# Mutations in a nanobody directed at *Enterococcus faecium* mannose-6-phosphate isomerase

Target sequence (possibly a single domain of the enzyme): MKARADLRRKPRHVKYFPGCSRELLCRCKYFETERICVNKGFSFSVLESSFQVLMCTEGIGGIETPTLTKVLRFNKGDTIFIPAGMGRCHIIGDATLLKIRC

Starting nanobody: QVQLVESGGGLVQAGASLRLSCAASGSTDDFLFAIMGWYRQAPGKQRELVAAIDVGLGTTNYADSVKGRFTISRDRAKNMVYLQMNSLKPEDTAVYYCNFKSRLVDSDDNSWGQGTQVTVSS

Computed backbone of the complex, before any changes:
Amino acid sequence: MKARADLRRKPRHVKYFPGCSRELLCRCKYFETERICVNKGFSFSVLESSFQVLMCTEGIGGIETPTLTKVLRFNKGDTIFIPAGMGRCHIIGDATLLKIRC
Amino acid sequence: QVQLVESGGGLVQAGASLRLSCAASGSTDDFLFAIMGWYRQAPGKQRELVAAIDVGLGTTNYADSVKGRFTISRDRAKNMVYLQMNSLKPEDTAVYYCNFKSRLVDSDDNSWGQGTQVTVSS
């Protein structure tokens, strides 16, 4: 008698915004990982306290930063390192991202 | 390079409607990262912006003379941009041009179609 535990997935806590959805996957003392599904865009800030990393797992997107006047394209499999203190960044596209910060 | 083909122009009476289409082809992987727009040029006049759309975000911009009458839209799956022109006036008579301008850091693409004639009679 080995009752297979009901392998119910934890309820997903997806938050929906105009142009994207965001889901916190993991938060601990040192790291936060978020899944972001982009179908238009979203914005975020990279403060002096931590750099951030974007990993594109599906689709195509682009990023604008305060130091760029045009869009930097990224595709599935790309990883973008954004230095601490970059400021306000904007993502556009149709993509699934993992966003990691410390 | 992106190639653009306009269609949908013609001769109509004042008050009528027309829908212009712009088909993008060629290197269209970057369609999401473009500003696309419609410009028009009447004989003897400079080409002027009519409407523009950020293909990725869907945000739009219109000339004051067409606000409330014209609507720009896009179909990202078909690489198409449209201009719905309602309540047409003789002053709207012009050749209408589609424009594609890349927002990508590694592209200088700024492409134009050959134009489609719109004539609005009294």
């Amino acid at each position: 008698m080995k009752a297979r535990a009901d392998l119910r997935r934890k309820p997903r806590h997806v938050k929906y915004f105009p142009g994207c959805s965001r889901e916190l996957l993991c938060r601990c003392k040192y790291f936060e990982t978020e899944r972001i599904c982009v179908n238009k865009g979203f914005s975020f800030s990279v403060l002096e306290s931590s750099f951030q990393v974007l990993m594109c797992t599906e689709g195509i997107g682009g990023i604008e930063t305060p130091t760029l006047t045009k869009v930097l394209r990224f595709n599935k499999g790309d990883t973008i390192f954004i230095p601490a203190g970059m400021g306000r960044c904007h993502i556009i596209g149709d993509a699934t991202l993992l966003k990691i910060r410390c | 390079q992106v190639q653009l083909v306009e269609s949908g122009g013609g001769l109509v009476q004042a008050g009528a409607s027309l829908r212009l289409s712009c088909a993008a082809s060629g290197s269209t992987d970057d369609f999401l990262f473009a500003i696309m727009g419609w410009y028009r040029q009447a004989p003897g006049k400079q080409r002027e912006l009519v409407a523009a759309i950020d293909v990725g975000l869907g945000t739009t911009n219109y000339a004051d003379s067409v606000k409330g009458r014209f609507t720009i839209s896009r179909d990202r799956a078909k690489n198409m941009v449209y201009l719905q022109m309602n309540s047409l006036k003789p002053e709207d008579t012009a050749v209408y041009y589609c424009n594609f301008k890349s927002r990508l850091v590694d592209s200088d693409d700024n492409s134009w179609g050959q134009g489609t004639q719109v004539t609005v009679s009294s």

The site comprises target strand residues Ile60, Gly61, Gly62, Glu64, Val71, Arg73, Phe74, Asn75, His90 and Ile92, and loop residues Asn39, Lys40 and Lys70. The nanobody approaches with its three binding loops, CDR1 to CDR3, and with framework Arg76, which initially hydrogen-bonds to the target's Asn39 backbone. Numbering is sequential along each chain and follows no antibody scheme.

All structures and effects described here are computational predictions rather than measurements. Each design is built on, and compared with, the running best, initially the starting nanobody.

## Glu29, Gln56 and Tyr103

Glutamate in place of Asp29, glutamine in place of Gly56 and tyrosine in place of Arg103 are predicted to weaken binding greatly. No reliable pose emerges. The first two positions only graze the target, but CDR3 Arg103 forms a salt bridge with target Glu64 and both packs and pairs backbones with Val71. Neutral tyrosine cannot supply that charge, a plausible contributor.

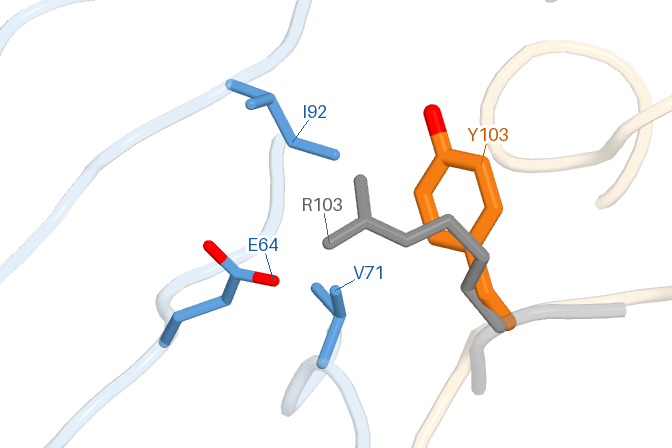
Tyrosine in place of Arg103 with target Glu64, Val71 and Ile92; old side chains are gray, new ones orange and target residues blue. These views use one predicted model apiece and draw its polar contacts as dashes; the text counts only contacts that most of the models share.

## Gly102, Lys103 and Gly105

Glycine in place of Ser102, lysine in place of Arg103 and glycine in place of Val105 are strongly disfavored by the calculation. The placement becomes uncertain. Lysine keeps the charge, but glycine removes Val105's packing on target Lys70, Val71 and Leu72, and two glycines may loosen CDR3.

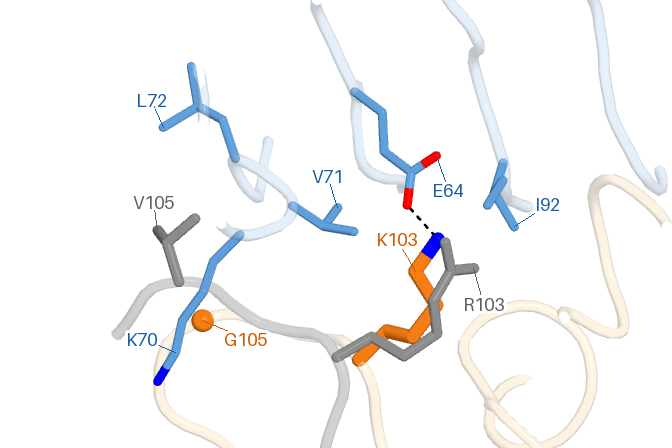
Lysine at 103 and glycine at 105, with target Glu64 and Lys70 to Leu72.

## Phe104, Ile105 and Leu107

Phenylalanine in place of Leu104, isoleucine in place of Val105 and leucine in place of Ser107 are predicted to destabilize the complex severely. The original CDR3 residues lie along target Lys70 to Arg73. Their bulkier replacements may crowd this stretch, though no dependable structure shows it.

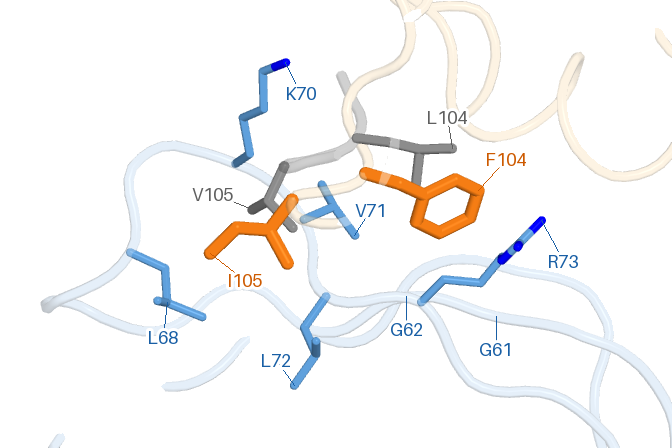
Phenylalanine at 104 and isoleucine at 105, with target Lys70 to Arg73.

## Phe104 and Ser105

Phenylalanine in place of Leu104 with serine in place of Val105 is computed to be highly unfavorable. The binding mode is unresolved. A rigid ring may fit target Val71 and Arg73 less well than leucine, while serine gives up valine's nonpolar surface.

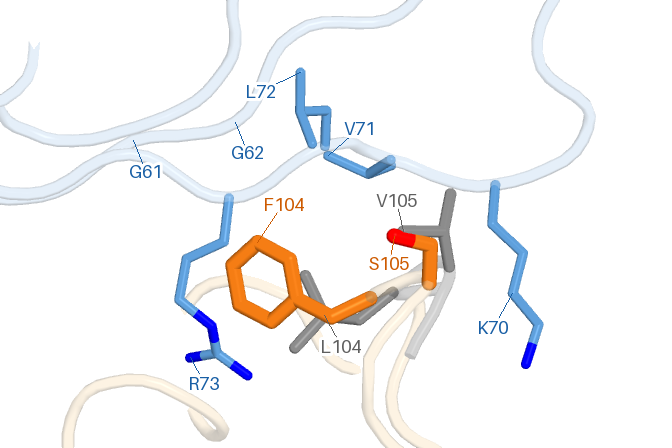
Phenylalanine at 104 and serine at 105, with target Val71, Leu72 and Arg73.

## Tyr33, Ser56 and Phe104

Tyrosine in place of Phe33, serine in place of Gly56 and phenylalanine in place of Leu104 are predicted to weaken binding sharply. No pose is trustworthy. CDR1 Phe33 rests on target Ile60, Gly61, Arg73 and Ile92, where an added hydroxyl might not fit. Phe104 recurs in another large loss, but never appears alone.

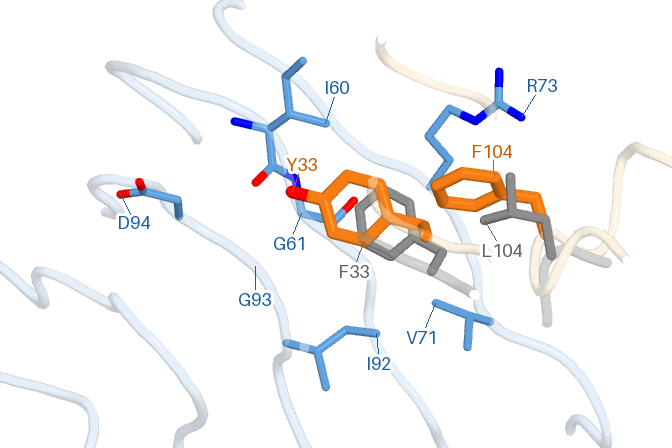
Tyrosine at 33 and phenylalanine at 104, with target Ile60, Val71, Arg73 and Ile92.

## Thr107 and Gly108

Threonine in place of Ser107 and glycine in place of Asp108 are computed to be unfavorable. The backbone hydrogen bond from position 107 to target Lys70 disappears, and position 108 has no lasting contact before or after. Since threonine retains the backbone groups, a shift of CDR3 may be responsible.

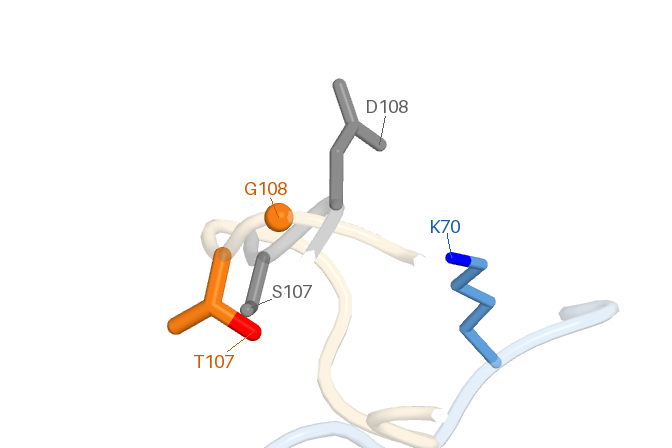
Threonine at 107 and glycine at 108, with target Lys70.

## Gly29, Glu30 and Phe57

Glycine in place of Asp29, glutamate in place of Asp30 and phenylalanine in place of Leu57 leave predicted binding essentially unchanged. Position 30 loses its salt bridge with target Arg73. In CDR2, Phe57 keeps leucine's contact with target Ile92, adds packing on Gly41 and Ile91, and makes a backbone hydrogen bond to Lys40. Gain and loss may cancel, and the starting nanobody remains the running best.

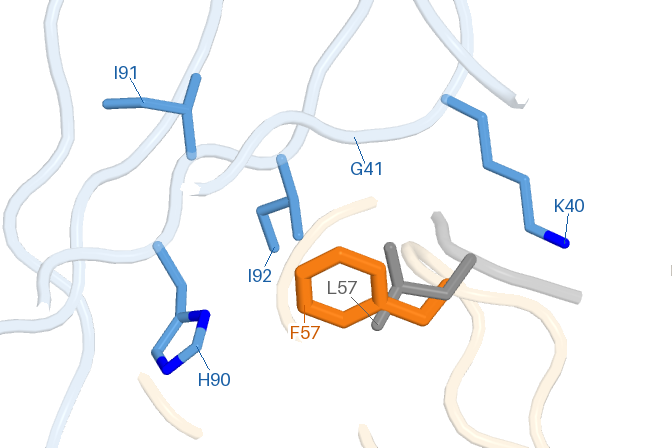
Phenylalanine in place of Leu57, with target Lys40, Gly41, Ile91 and Ile92.

## Ile102 and Leu103

Isoleucine in place of Ser102 and leucine in place of Arg103 are heavily disfavored by the calculation. The nanobody cannot be placed reliably. Ser102 only brushes target Lys70, so leucine's inability to pair with target Glu64 is the likelier cause.

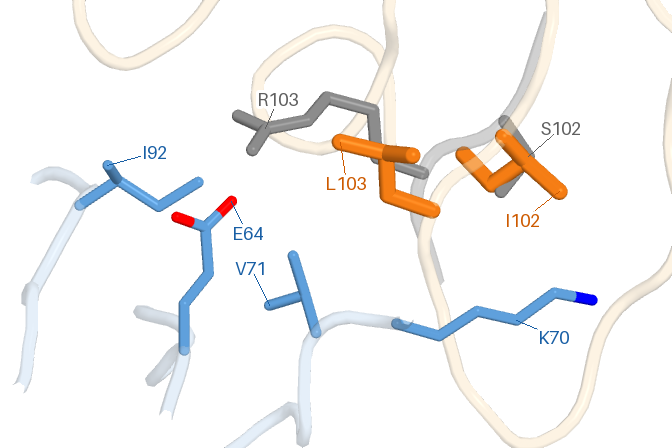
Isoleucine at 102 and leucine at 103, with target Glu64, Lys70 and Val71.

## Tyr30 and His57

Tyrosine in place of Asp30 and histidine in place of Leu57 are predicted to strengthen binding, and this design becomes the running best. Tyr30 exchanges the salt bridge with target Arg73 for packing on it and a hydrogen bond to Asn75. His57 moves from target Ile92 to His90 and hydrogen-bonds to Glu64. Both polar rings seem suited to this mixed surface, though their contributions cannot be separated.

Elsewhere, binder Asp106 takes up a salt bridge with target Arg73, binder Phe33 shifts from Arg73 to Val71, and binder Arg76 releases Asn39.

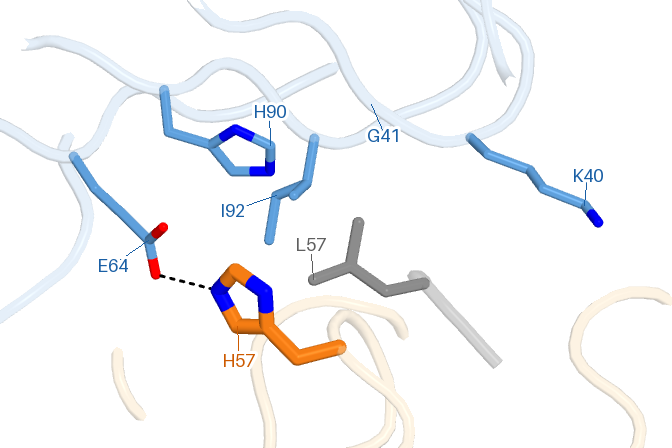
Histidine in place of Leu57, with target Glu64, His90 and Ile92.

## Ser32, Asn33 and Leu105

Serine in place of Leu32, asparagine in place of Phe33 and leucine in place of Val105 are predicted to stabilize the complex, and all are carried into the new running best. Position 32 gives up packing on target Gly93 and just grazes Ile92. Asn33 trades packing on target Gly61, Gly62, Val71 and Ile92 for a hydrogen bond to the Ile92 backbone. Leu105 no longer packs on target Val71 but keeps their backbone pairing and the Lys70 contact.

Binder Tyr30 now reaches target Gly61 and hydrogen-bonds to the Phe74 backbone, while binder Arg76 meets target Lys40. Smaller side chains may let CDR1 settle more closely, but no mutation is isolated.

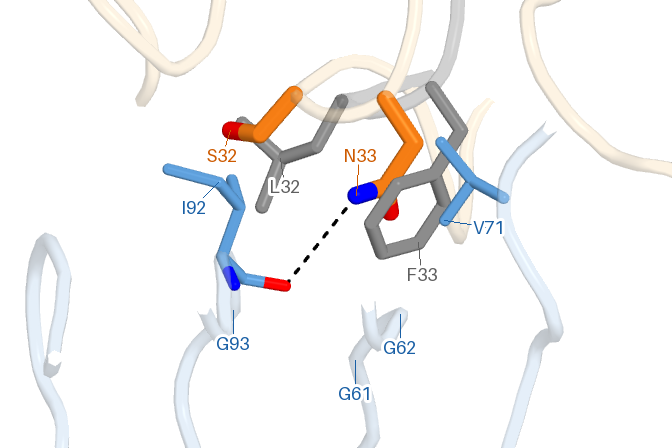
Serine at 32 and asparagine at 33, with target Gly61, Val71, Ile92 and Gly93.

## His33 and His103

Histidine in place of both Asn33 and Arg103 is predicted to destabilize the complex greatly. The pose is left undetermined. Histidine is shorter than arginine and mostly neutral, so it probably cannot sustain the salt bridge with target Glu64; at 33 it may misalign the bond to target Ile92.

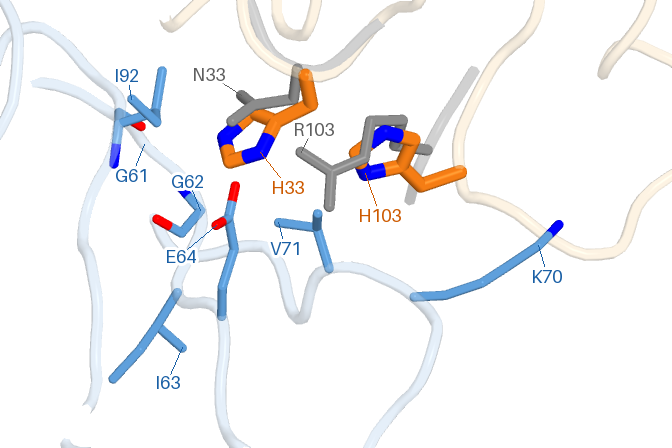
Histidines at 33 and 103, overlaid on the earlier pose with target Glu64, Val71 and Ile92.

## Phe30 and Tyr33

Phenylalanine in place of Tyr30 with tyrosine in place of Asn33 is computed to be very unfavorable. No convincing arrangement results. Phenylalanine lacks the hydroxyl that presumably bonds to the target's Phe74 backbone, and a large ring replaces the amide that meets target Ile92.

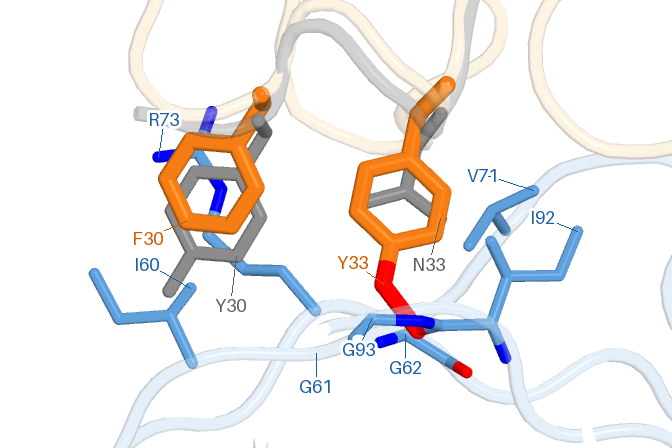
Phenylalanine at 30 and tyrosine at 33, with target Ile60, Arg73 and Ile92.

## Phe30, Asp102 and Pro104

Phenylalanine in place of Tyr30, aspartate in place of Ser102 and proline in place of Leu104 are predicted to weaken binding drastically. The interface is no longer defined. Besides the missing hydroxyl, proline may distort CDR3 between residues 103 and 105, which both pair with the target's Val71 backbone.

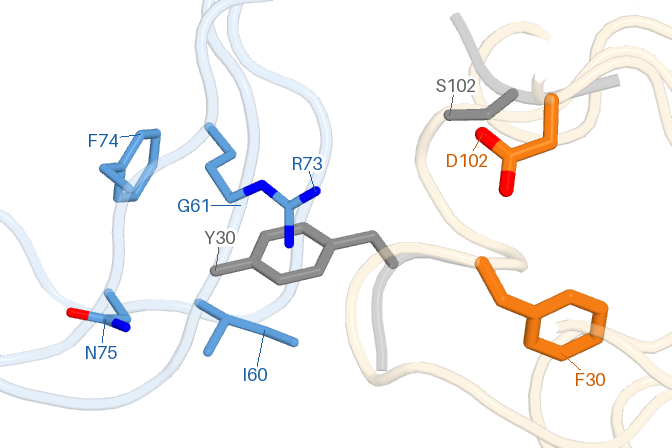
Phenylalanine at 30 and aspartate at 102, overlaid on the earlier pose with target Arg73 to Asn75.

## Asn32 and Met105

Asparagine in place of Ser32 and methionine in place of Leu105 are strongly disfavored by the calculation. The model finds no secure placement. Ser32 hardly meets target Ile92, and methionine could in principle pack on target Lys70 as leucine does, so the contacts do not explain this loss.

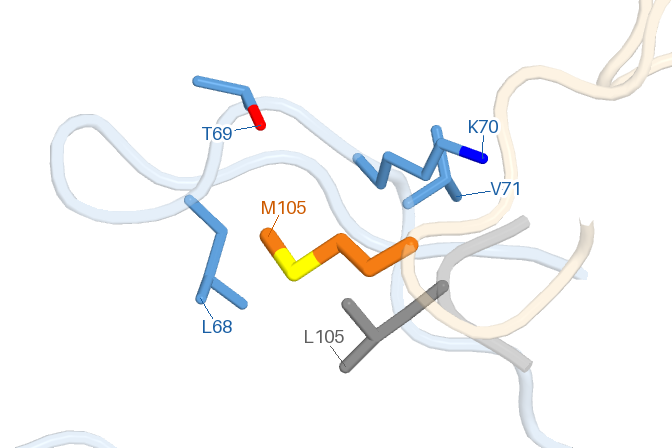
Methionine in place of Leu105, overlaid on the earlier pose with target Lys70 and Val71.

## His56 and Phe105

Histidine in place of Gly56 and phenylalanine in place of Leu105 are predicted to destabilize the complex markedly. The orientation is uncertain. CDR2 Gly56 skims target Ile92 and Leu105 lies against target Lys70; either position may lack room for a ring.

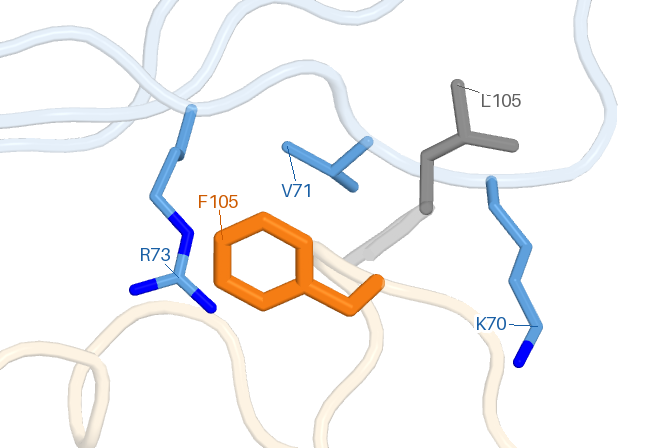
Phenylalanine in place of Leu105, overlaid on the earlier pose with target Lys70, Val71 and Arg73.

## Glu30, Arg57 and Ser106

Glutamate in place of Tyr30, arginine in place of His57 and serine in place of Asp106 are computed to be highly unfavorable. No credible pose remains. Target Arg73 loses both its aromatic neighbor and its aspartate partner. Arginine could pair with target Glu64, but may not reproduce histidine's fit against His90 and Ile92.

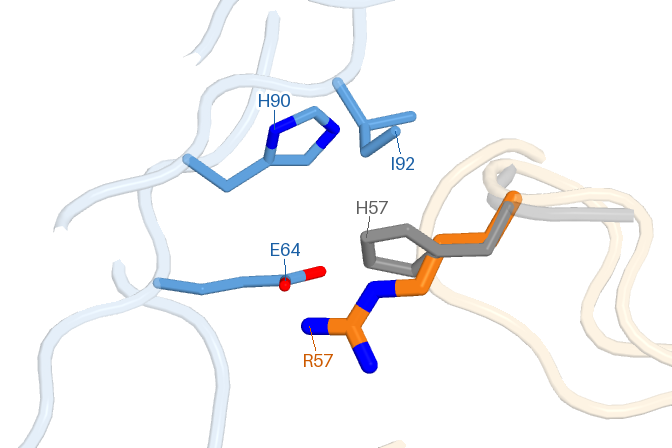
Arginine in place of His57, overlaid on the earlier pose with target Glu64, His90 and Ile92.

## Leu30 and Glu105

Leucine in place of Tyr30 and glutamate in place of Leu105 are predicted to weaken binding substantially. The complex is poorly defined. Leucine offers neither a ring for target Arg73 nor a hydroxyl for Phe74, and any attraction between glutamate and target Lys70 appears insufficient to compensate.

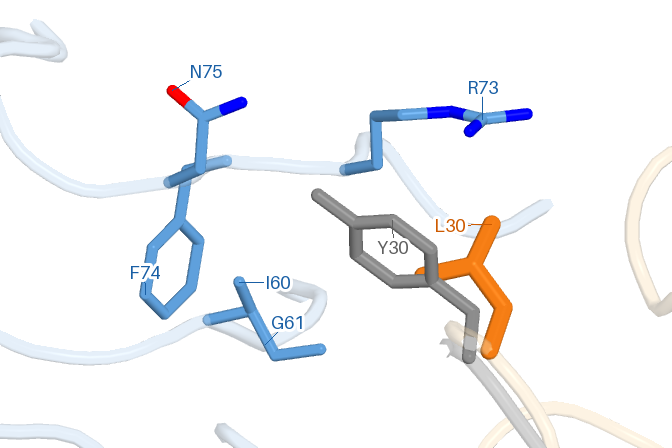
Leucine in place of Tyr30, overlaid on the earlier pose with target Ile60, Arg73 and Phe74.

## Phe30, Leu33 and Asp104

Phenylalanine in place of Tyr30, leucine in place of Asn33 and aspartate in place of Leu104 are sharply disfavored by the calculation. No reliable structure results. Both CDR1 side chains lose their hydrogen-bonding groups, and aspartate, although near target Arg73, probably suits nonpolar Val71 poorly.

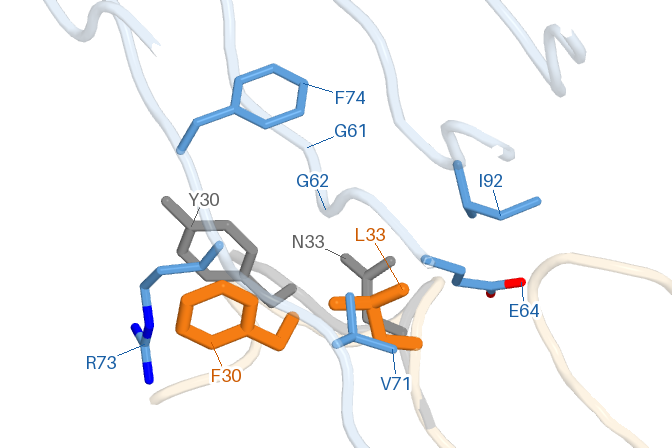
Phenylalanine at 30 and leucine at 33, overlaid on the earlier pose with target Arg73, Phe74 and Ile92.

## Met29, Phe30 and His33

Methionine in place of Asp29, phenylalanine in place of Tyr30 and histidine in place of Asn33 are predicted to destabilize the complex severely. The placement is again doubtful. Asp29 only grazes target Ile60, so disrupted hydrogen bonds to the target's Phe74 and Ile92 backbones seem the likelier explanation.

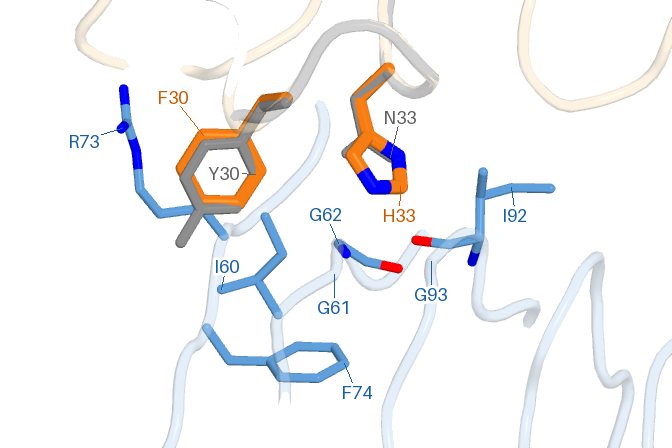
Phenylalanine at 30 and histidine at 33, overlaid on the earlier pose with target Phe74 and Ile92.

## The final design and what the predictions favor

The overall best design carries Tyr30, Ser32, Asn33, His57 and Leu105. It is predicted to bind far more strongly than the starting nanobody, with moderate confidence in the modelled interface.

Final sequence: QVQLVESGGGLVQAGASLRLSCAASGSTDYFSNAIMGWYRQAPGKQRELVAAIDVGHGTTNYADSVKGRFTISRDRAKNMVYLQMNSLKPEDTAVYYCNFKSRLLDSDDNSWGQGTQVTVSS

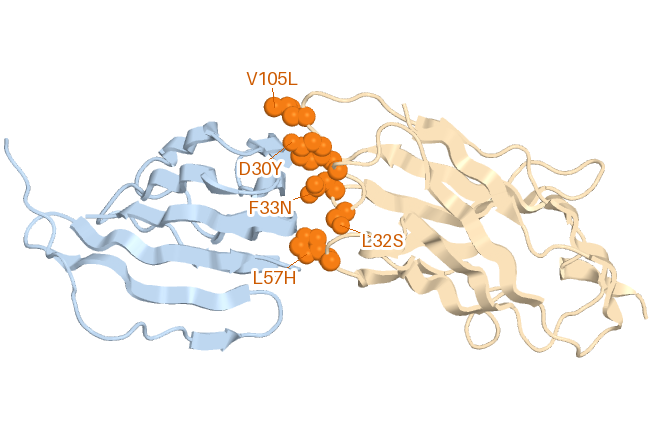
The final complex, with the target pale blue, the nanobody pale orange and side chains that differ from the start as orange spheres.

The predictions favor a CDR3 that pairs with the target's Val71 backbone through positions 103 and 105. Its side chains are arginine at 103 for target Glu64, leucine at 104 for Val71 and Arg73, leucine or valine at 105 for Lys70, and aspartate at 106 for Arg73. In CDR1, they favor tyrosine at 30, covering target Ile60, Gly61 and Arg73 while bonding to the Phe74 backbone, and a small serine at 32 beside asparagine at 33, which bonds to the Ile92 backbone. In CDR2, histidine at 57 suits target Glu64, His90 and Ile92. Binder Arg76 packs on target Lys40, although their like charges make that contact of doubtful value.

The calculations argue against replacing Arg103 or Leu104, removing the Tyr30 ring or hydroxyl, enlarging Gly56, and introducing glycine or proline into CDR3. Because every design combines mutations, these preferences are inferences rather than isolated effects.